# A nanobody against Entamoeba Enhancer of yellow 2 transcription factor

Target sequence, possibly a single domain of the protein: MTTNLETNQVEYFVQNPASEAIVMKSYTKLSECGWRQYMIGKIGEDLRTLTESGVHPERLTEQKLEEIVQKHLDDFPPEIMNELMSDIIGFYEKA

Starting nanobody (VHH), numbered sequentially along the chain: EVQLVESGGGTVQPGGSLRLSCEVSGTGFLILGMGWDRQAPGKQRELVATITNGGITNYADSVKGRFAISRDKDKNTVYLEMNNLKPEDTAVYYCDVLSYSLRSGVEVNSWGQGTQVTVSS

Computed backbone of the complex, before any changes:
Amino acid sequence: MTTNLETNQVEYFVQNPASEAIVMKSYTKLSECGWRQYMIGKIGEDLRTLTESGVHPERLTEQKLEEIVQKHLDDFPPEIMNELMSDIIGFYEKA
Amino acid sequence: EVQLVESGGGTVQPGGSLRLSCEVSGTGFLILGMGWDRQAPGKQRELVATITNGGITNYADSVKGRFAISRDKDKNTVYLEMNNLKPEDTAVYYCDVLSYSLRSGVEVNSWGQGTQVTVSS
Repeated sequence: MTTNLETNQVEYFVQNPASEAIVMKSYTKLSECGWRQYMIGKIGEDLRTLTESGVHPERLTEQKLEEIVQKHLDDFPPEIMNELMSDIIGFYEKA
Repeated sequence: EVQLVESGGGTVQPGGSLRLSCEVSGTGFLILGMGWDRQAPGKQRELVATITNGGITNYADSVKGRFAISRDKDKNTVYLEMNNLKPEDTAVYYCDVLSYSLRSGVEVNSWGQGTQVTVSS
């Protein structure tokens, strides 16, 4: 199993418009507060630093890329994080 | 995929303390935040405390000043220190991980078995 959810619960979540609305609302808020541009900038700085040290970006492993992205998630907006957590937990209760 | 193991529950008298822990493991996902929720008998689940990857915390009003959430980023472990426990804190406590992956999108993983906390005199 690739997630903690049962297979049929995953299919329900994907097919339910309410779950799409929760995700789209948060995506919109992240875009409006400048989070996407911030992340692009931070990831770009790290990739440039690696290139200057002689590491070719195309040779980075998927794990290394995940580490780079995860490092910058420290600044993920707390209000959006709380809203997502609350909304998704509430959605699962109704299902 | 995300896997969760909660521990630290038990029975204590009013005014007592407990420390819950949750170890998060797995690969192929990004962690956006962590938290704890609880469900008392006959009640709906209630988000109790959250923590960002950067350490910013938030608490439900009913536990503020008594509970403290923290995390150990090296072990991907989140803790809930519960002090001055009251009978109304009696519930099953669940660890929550807000995660993202390309395969599954955004999810809250809260499907651990939970850990029972009982406060009785």

All structures and binding outcomes here are computed predictions, not measurements.

## The CDR loops and the target surface around Leu73

Step 1 mutates binder Leu32 to Trp, and the variant shows greatly reduced predicted binding. In the starting design, this CDR1 leucine rests against target Leu73 and Phe76. With Trp, no reliable binding arrangement emerges, which suggests that the larger ring is not accommodated in these surroundings. The starting design remains the incumbent, the best design so far.

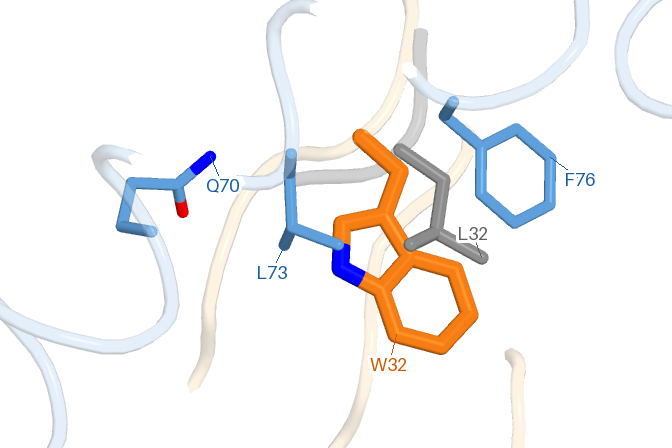
Leu32 to Trp, overlaid on the earlier pose near target Gln70, Leu73 and Phe76, with the old side chain gray, the new one orange and target residues blue. In every panel, a dashed line is a polar contact in that particular model; the text counts only contacts that most of the models share.

When step 2 models binder Ser104 to Arg, the complex is stabilized. The serine, in CDR3, has no consistent partner, whereas Arg reaches target Val10. The long aliphatic stem of arginine can lie against a hydrophobic side chain, so reach may matter here as much as charge. Arg104 is carried forward.

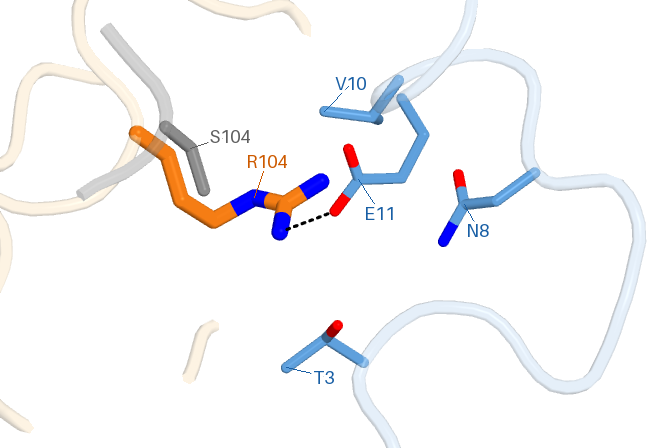
Ser104 to Arg, beside target Thr3, Asn8, Val10 and Glu11.

Step 3 tries binder Leu32 to Trp on the new incumbent, and the hold on the target is predicted to loosen sharply. The leucine's packing against target Leu73 and Phe76 again gives way to an uncertain pose. Arg104 evidently does not make the ring acceptable, and Leu32 stays.

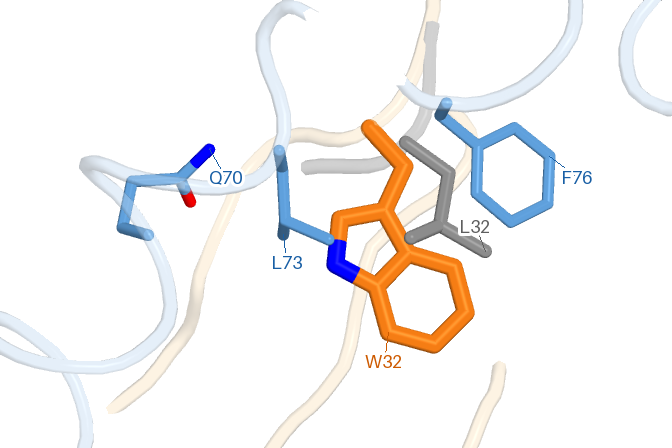
Leu32 to Trp, superimposed on the earlier pose with target Gln70, Leu73 and Phe76.

Step 4 pairs binder Thr50 to Ile with Asn53 to Leu, and the variant shows much weaker predicted binding. In the incumbent's CDR2, Thr50 touches target Met81 and hydrogen-bonds to Asn82. Binder Asn53 lies against target Leu73 and Asp74 and hydrogen-bonds to the Leu73 backbone. Neither replacement side chain can form such bonds, a plausible reason why the variant cannot be placed reliably. The two effects cannot be separated, and both mutations are dropped.

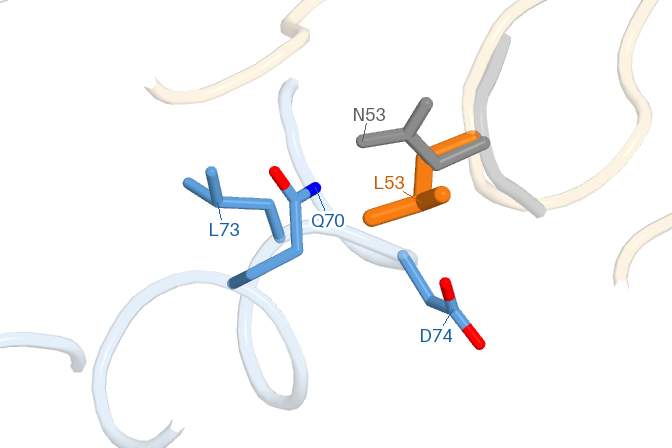
Asn53 to Leu, overlaid on the earlier pose near target Gln70, Leu73 and Asp74.

When step 5 models binder Gly33 to Ala, the complex is strongly destabilized. This CDR1 glycine only grazes target Met81, yet adding a methyl group leaves no dependable pose. The site may lack room for a side chain, or the loop may need a backbone shape that favors glycine. Gly33 stays.

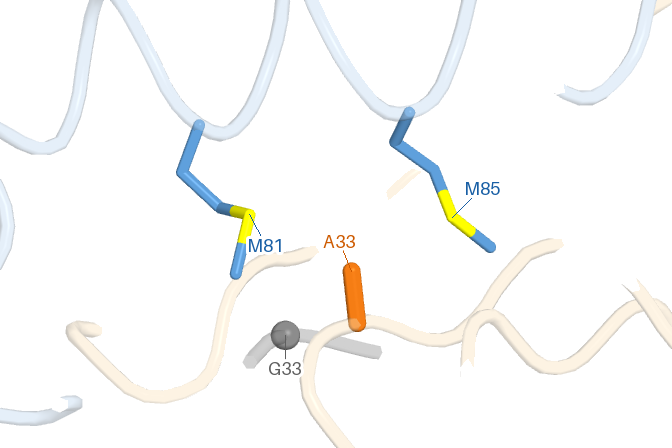
Gly33 to Ala, beside target Met81 and Met85.

Step 6 combines binder Leu30 to Tyr, Gly54 to His, Arg104 to Leu and Ser110 to Val, and the hold is expected to loosen greatly. The incumbent's Leu30, in CDR1, nestles among target Glu66, Val69, Gln70 and Leu73, and its Gly54, in CDR2, hydrogen-bonds backbone to backbone with target Asp74. In CDR3, Arg104 meets target Val10 and Ser110 brushes target Tyr92. The variant has no settled pose. Rings at the closely engaged positions 30 and 54 are plausible causes, but no mutation is tested alone, and none is kept.

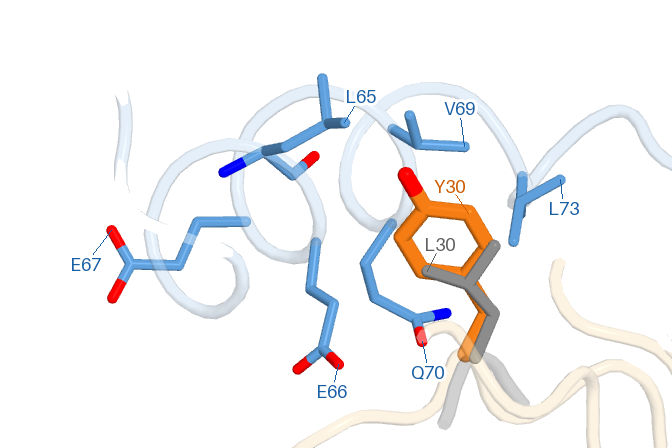
Binder Leu30 to Tyr, overlaid on the earlier pose among target Glu66, Val69, Gln70 and Leu73.

## The target helix bearing Met85 and Ile89

Step 7 mutates binder Val108 to Phe, and the variant shows greatly reduced predicted binding. Either residue at this CDR3 position packs against target Met85, Ile88 and Ile89, but Phe loses the backbone hydrogen bond to target Tyr92. The backbone of binder Ile31 also loses its bond to target Gln70. Binder Asp37 and Leu47 pick up target Ile89, and binder Asn53 trades packing for a hydrogen bond with target Asp74. In this pose, the ring may fit only by displacing the binder at the cost of backbone bonds. Val108 stays.

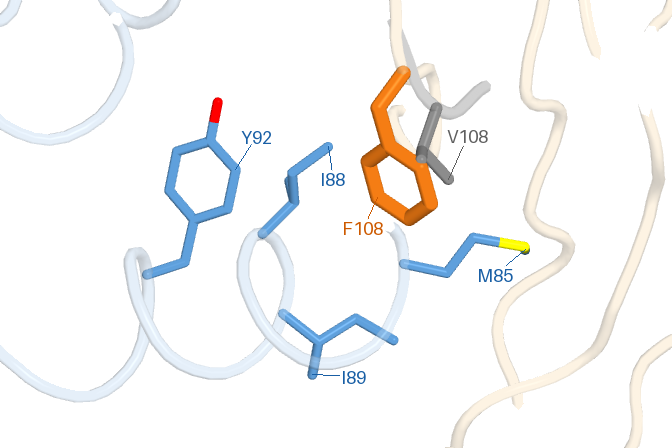
Val108 to Phe, beside target Met85, Ile88, Ile89 and Tyr92.

When step 8 models binder Gly35 to Tyr, the complex is severely destabilized. Gly35, at the end of CDR1, makes only glancing contact with target Met85, and the Tyr variant cannot be positioned with confidence. A ring probably takes up space needed by the target helix or by neighboring binder side chains. The incumbent stands.

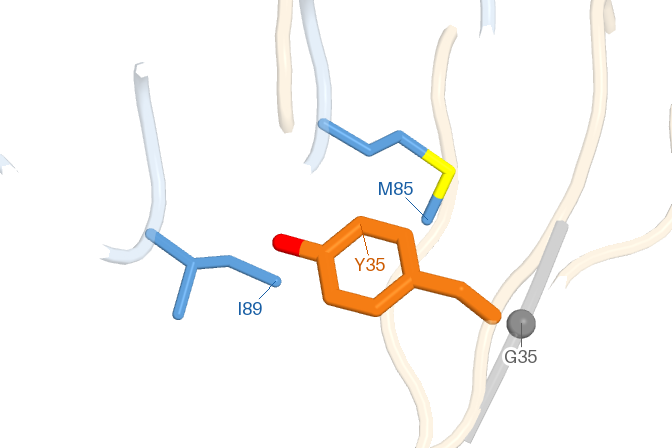
Gly35 to Tyr, superimposed on the earlier pose with target Met85 and Ile89.

With binder Asn109 to Leu and Ser110 to Lys present in step 9, the hold is predicted to tighten. Asn109 has no lasting contact, while Leu109 lies against target Met85, Ile88 and Ile89. Position 110 gives up its faint contact with target Tyr92 and finds no steady replacement. The pose also shifts: binder Asp37 gains target Ile89 and binder Leu102 gains target Glu66, while binder Leu47, Thr50 and Val108 leave target Ser86, Met81 and Ile88, respectively. Covering a hydrophobic helix face with leucine is the likeliest explanation, although the two CDR3 mutations are not separated. Both are carried forward.

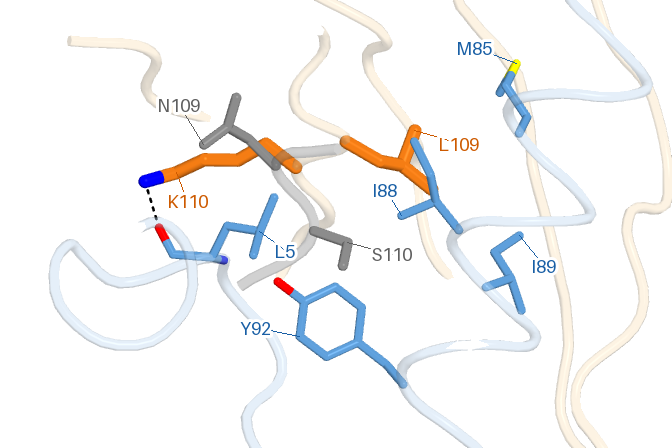
Asn109 to Leu and Ser110 to Lys, with target Leu5, Met85, Ile88, Ile89 and Tyr92.

## The target surface around Tyr27, Phe76 and Leu84

Step 10 returns to binder Leu32 to Trp, and the variant shows far weaker predicted binding. Leu32 still contacts target Leu73 and Phe76 in the shifted incumbent, and Trp still yields no trustworthy pose. The changes at positions 109 and 110 are not enough to accommodate it, so it is dropped.

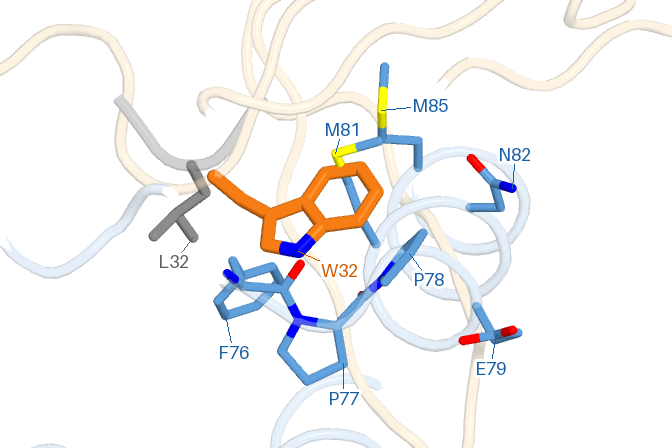
Leu32 to Trp, overlaid on the earlier pose with target Phe76, Pro78, Met81 and Met85.

When step 11 models binder Gly33 to Tyr with Arg104 to Thr, the complex is strongly destabilized. The light touch of Gly33 on target Met81 and the packing of Arg104 on target Val10 give way to an unresolved pose. Since even Ala is poorly tolerated at position 33, Tyr is a likely cause, though shortening residue 104 may contribute. Neither is kept.

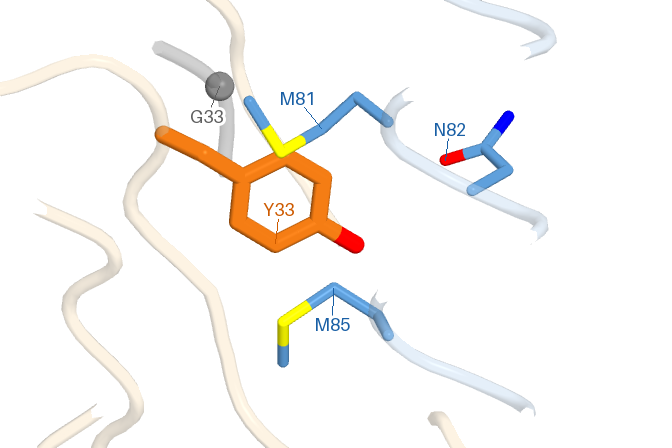
Gly33 to Tyr, beside target Met81, Asn82 and Met85.

Step 12 combines binder Thr27 to Arg, Leu32 to Trp, Val106 to Ile and Glu107 to Val, and the hold is expected to tighten. In CDR1, where Thr27 has no regular partner, Arg27 contacts target Gln63 and forms a salt bridge with Glu66. Trp32 retains target Leu73 and Phe76 and extends to the target's Tyr27, Leu30 and Leu84. In CDR3, residue 106 moves from target Val14 to Val23. Val107 keeps the glutamate's contact with target Leu84, adds Val23 and Tyr27, and hydrogen-bonds to that tyrosine through its own backbone. Elsewhere, binder Asn53 gains a hydrogen bond to target Asp74, and binder Trp111 meets target Gln9.

Trp32 alone is strongly disfavored on this same incumbent, so its fit depends on at least one companion mutation. One inference is that removing the charge at position 107 lets Trp32 and Val107 share the hydrophobic surface at target Tyr27 and Leu84. No single mutation can be credited, and all four are carried forward.

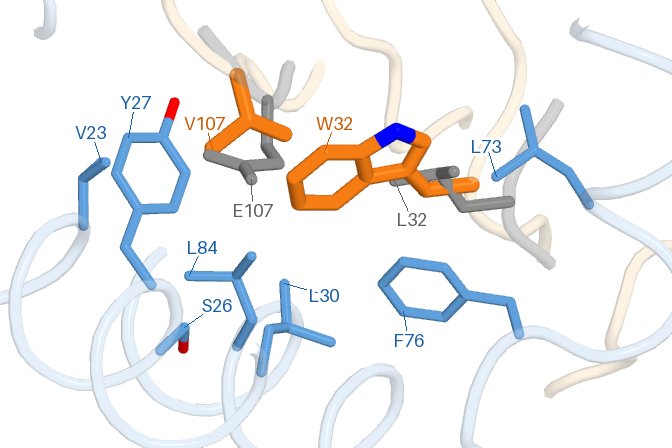
Leu32 to Trp and Glu107 to Val, among target Val23, Tyr27, Leu30, Leu73, Phe76 and Leu84.

Step 13 mutates binder Ile31 to Leu, Gly33 to Ser, Leu98 to Gln and Tyr100 to Leu, and the variant shows greatly reduced predicted binding. In the incumbent, the Ile31 backbone bonds to target Gln70, and Leu98 sits on target Met81, Leu84 and Met85. Binder Gly33 and Tyr100 skim target Met81 and Tyr27, respectively. No reliable pose remains. A side chain at position 33 and a polar amide at 98 are both plausible liabilities, and the whole set is discarded.

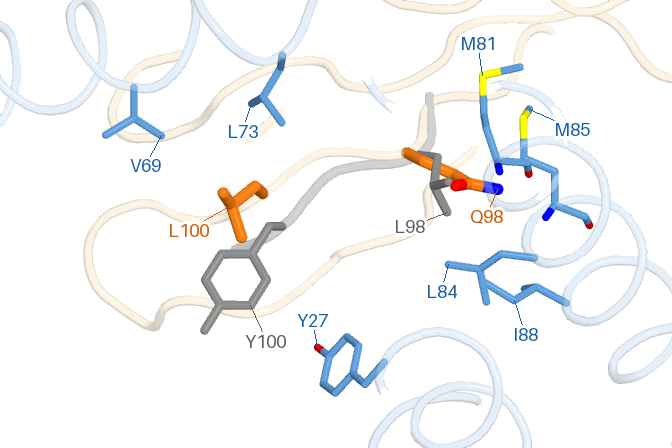
Leu98 to Gln and Tyr100 to Leu, overlaid on the earlier pose near target Tyr27, Met81, Leu84 and Met85.

When step 14 models binder Phe29 to Asn with Leu109 to Tyr, the complex is severely destabilized. Phe29 only brushes target Glu66 and Gln70, whereas Leu109 covers target Met85, Ile88 and Ile89. The variant's pose is too uncertain to reveal the cause. Tyr may be too bulky for the helix face, or Phe29 may support the shape of CDR1. The incumbent stands.

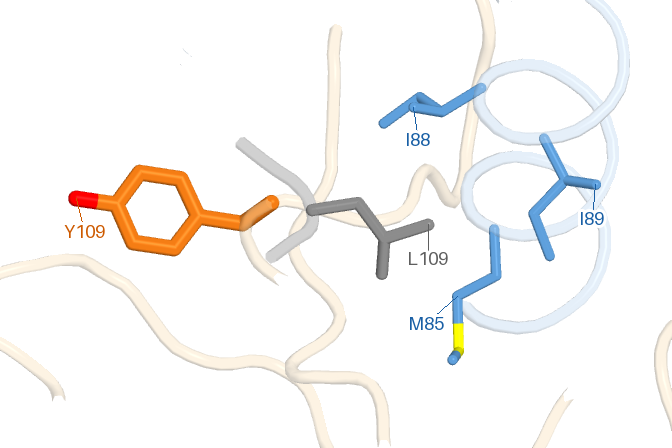
Leu109 to Tyr, superimposed on the earlier pose with target Met85, Ile88 and Ile89.

With binder Leu98 to Glu present in step 15, the hold is predicted to loosen sharply. This CDR3 leucine's packing against target Met81, Leu84 and Met85 gives way to an ill-defined complex. Burying a carboxylate among nonpolar side chains strips away its water without supplying a partner. That probable cost also fits the result for the Gln98 variant in step 13. Leu98 stays.

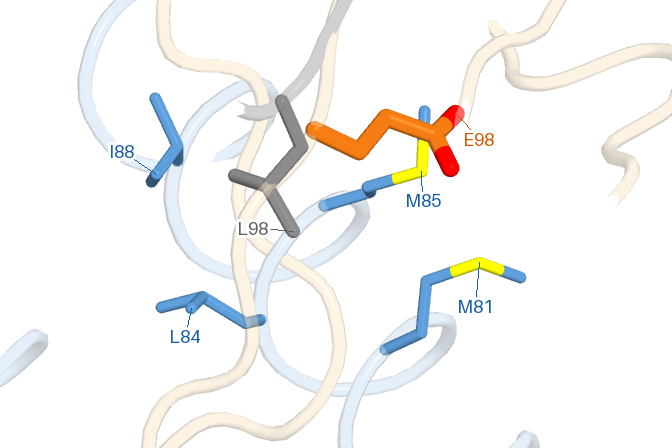
Leu98 to Glu, overlaid on the earlier pose near target Met81, Leu84, Met85 and Ile88.

Step 16 pairs binder Trp32 to Met with Asn58 to Tyr, and the variant shows reduced predicted binding. Met32 keeps target Phe76 but loses the target's Tyr27, Leu30, Leu73 and Leu84. In CDR2, Tyr58 packs against target Asn82, which Asn58 scarcely reaches, and binder Ile106 gains target Val14. Meanwhile, binder Arg27 and Leu47 lose target Gln63 and Ile89, and the binder's Gly28 backbone loses its bond to target Glu66. The smaller footprint at position 32 probably outweighs the gains, and neither mutation is kept.

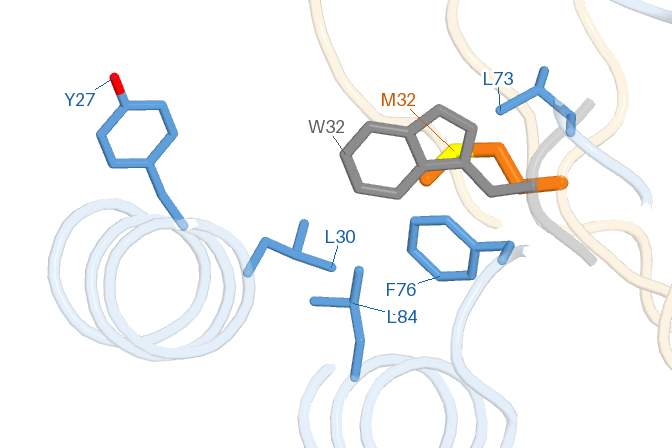
Trp32 to Met, among target Tyr27, Leu30, Leu73, Phe76 and Leu84.

## CDR3 between target Val10 and Ile89

When step 17 models binder Val108 to Phe on the present incumbent, the complex is stabilized. Position 108 now faces target Val10 with either side chain, and binder Leu109 covers the helix face that Phe met in step 7. The new setting may leave more room for a ring. Binder Ile106 gains target Val14, but binder Arg27 leaves target Gln63, and binder Gly28 and Asn53 lose hydrogen bonds to target Glu66 and Asp74. These contacts do not clearly explain the improvement. Phe108 is carried forward.

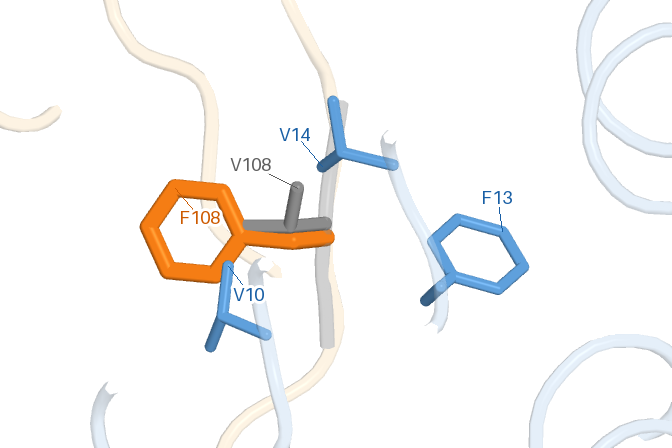
Val108 to Phe, beside target Val10, Phe13 and Val14.

With binder Gly105 to Lys and Leu109 to Ser present in step 18, the hold is expected to loosen. Position 105 only grazes target Tyr27 either way. Ser109 retains target Ile88 but loses Met85 and Ile89, as might be expected of a short polar side chain. Binder Arg27 recovers target Gln63 and its salt bridge with Glu66, and binder Gly28 regains its backbone bond to that glutamate. These polar gains apparently do not repay the lost hydrophobic packing, and the incumbent stands.

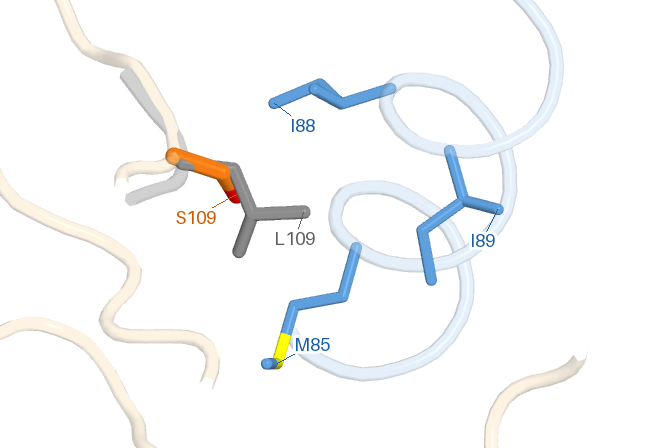
Leu109 to Ser, beside target Met85, Ile88 and Ile89.

## The whole interface

The best design comes from step 17, and its predicted binding is far better than that of the start, with a confidently modeled interface. It carries Thr27 to Arg, Leu32 to Trp, Ser104 to Arg, Val106 to Ile, Glu107 to Val, Val108 to Phe, Asn109 to Leu and Ser110 to Lys.

Final sequence: EVQLVESGGGTVQPGGSLRLSCEVSGRGFLIWGMGWDRQAPGKQRELVATITNGGITNYADSVKGRFAISRDKDKNTVYLEMNNLKPEDTAVYYCDVLSYSLRRGIVFLKWGQGTQVTVSS

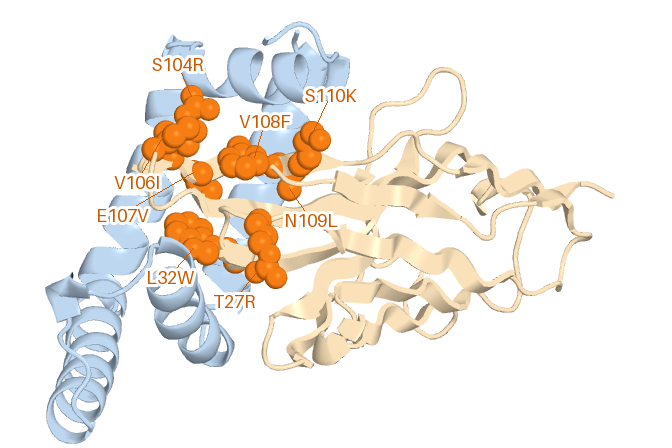
The final complex, with the target pale blue, the binder pale orange and side chains that differ from the start as orange spheres.

The predictions favor a broad hydrophobic center. Aliphatic side chains at binder positions 98 and 109 cover the target helix from Met81 to Ile89, and binder Leu30 sits against target Val69 and Leu73. Trp32 spans target Tyr27, Phe76 and Leu84, but is favored only with its step 12 companions. Nonpolar residues at binder positions 106 to 108 extend the interface to target Val10, Val14 and Val23, with Phe108 favored only where it faces Val10.

Around this center, the predictions favor polar partners. Binder Thr50 hydrogen-bonds to target Asn82, and the backbones of binder Ile31, Arg45 and Gly54 bond to target Gln70, Glu93 and Asp74. In the final model, binder Lys73, Arg103, Arg104 and Lys110 form salt bridges with target Asp74, Glu62, Glu11 and Glu6, respectively.

The predictions disfavor even a small side chain at binder position 33, a ring at 35 and a negative charge at 98. With less certainty, because these mutations come in combinations, they also disfavor nonpolar replacements at 50 and 53, and Ser or Tyr at 109. A large side chain rejected in one design can still be favored once its neighbors or the pose have changed.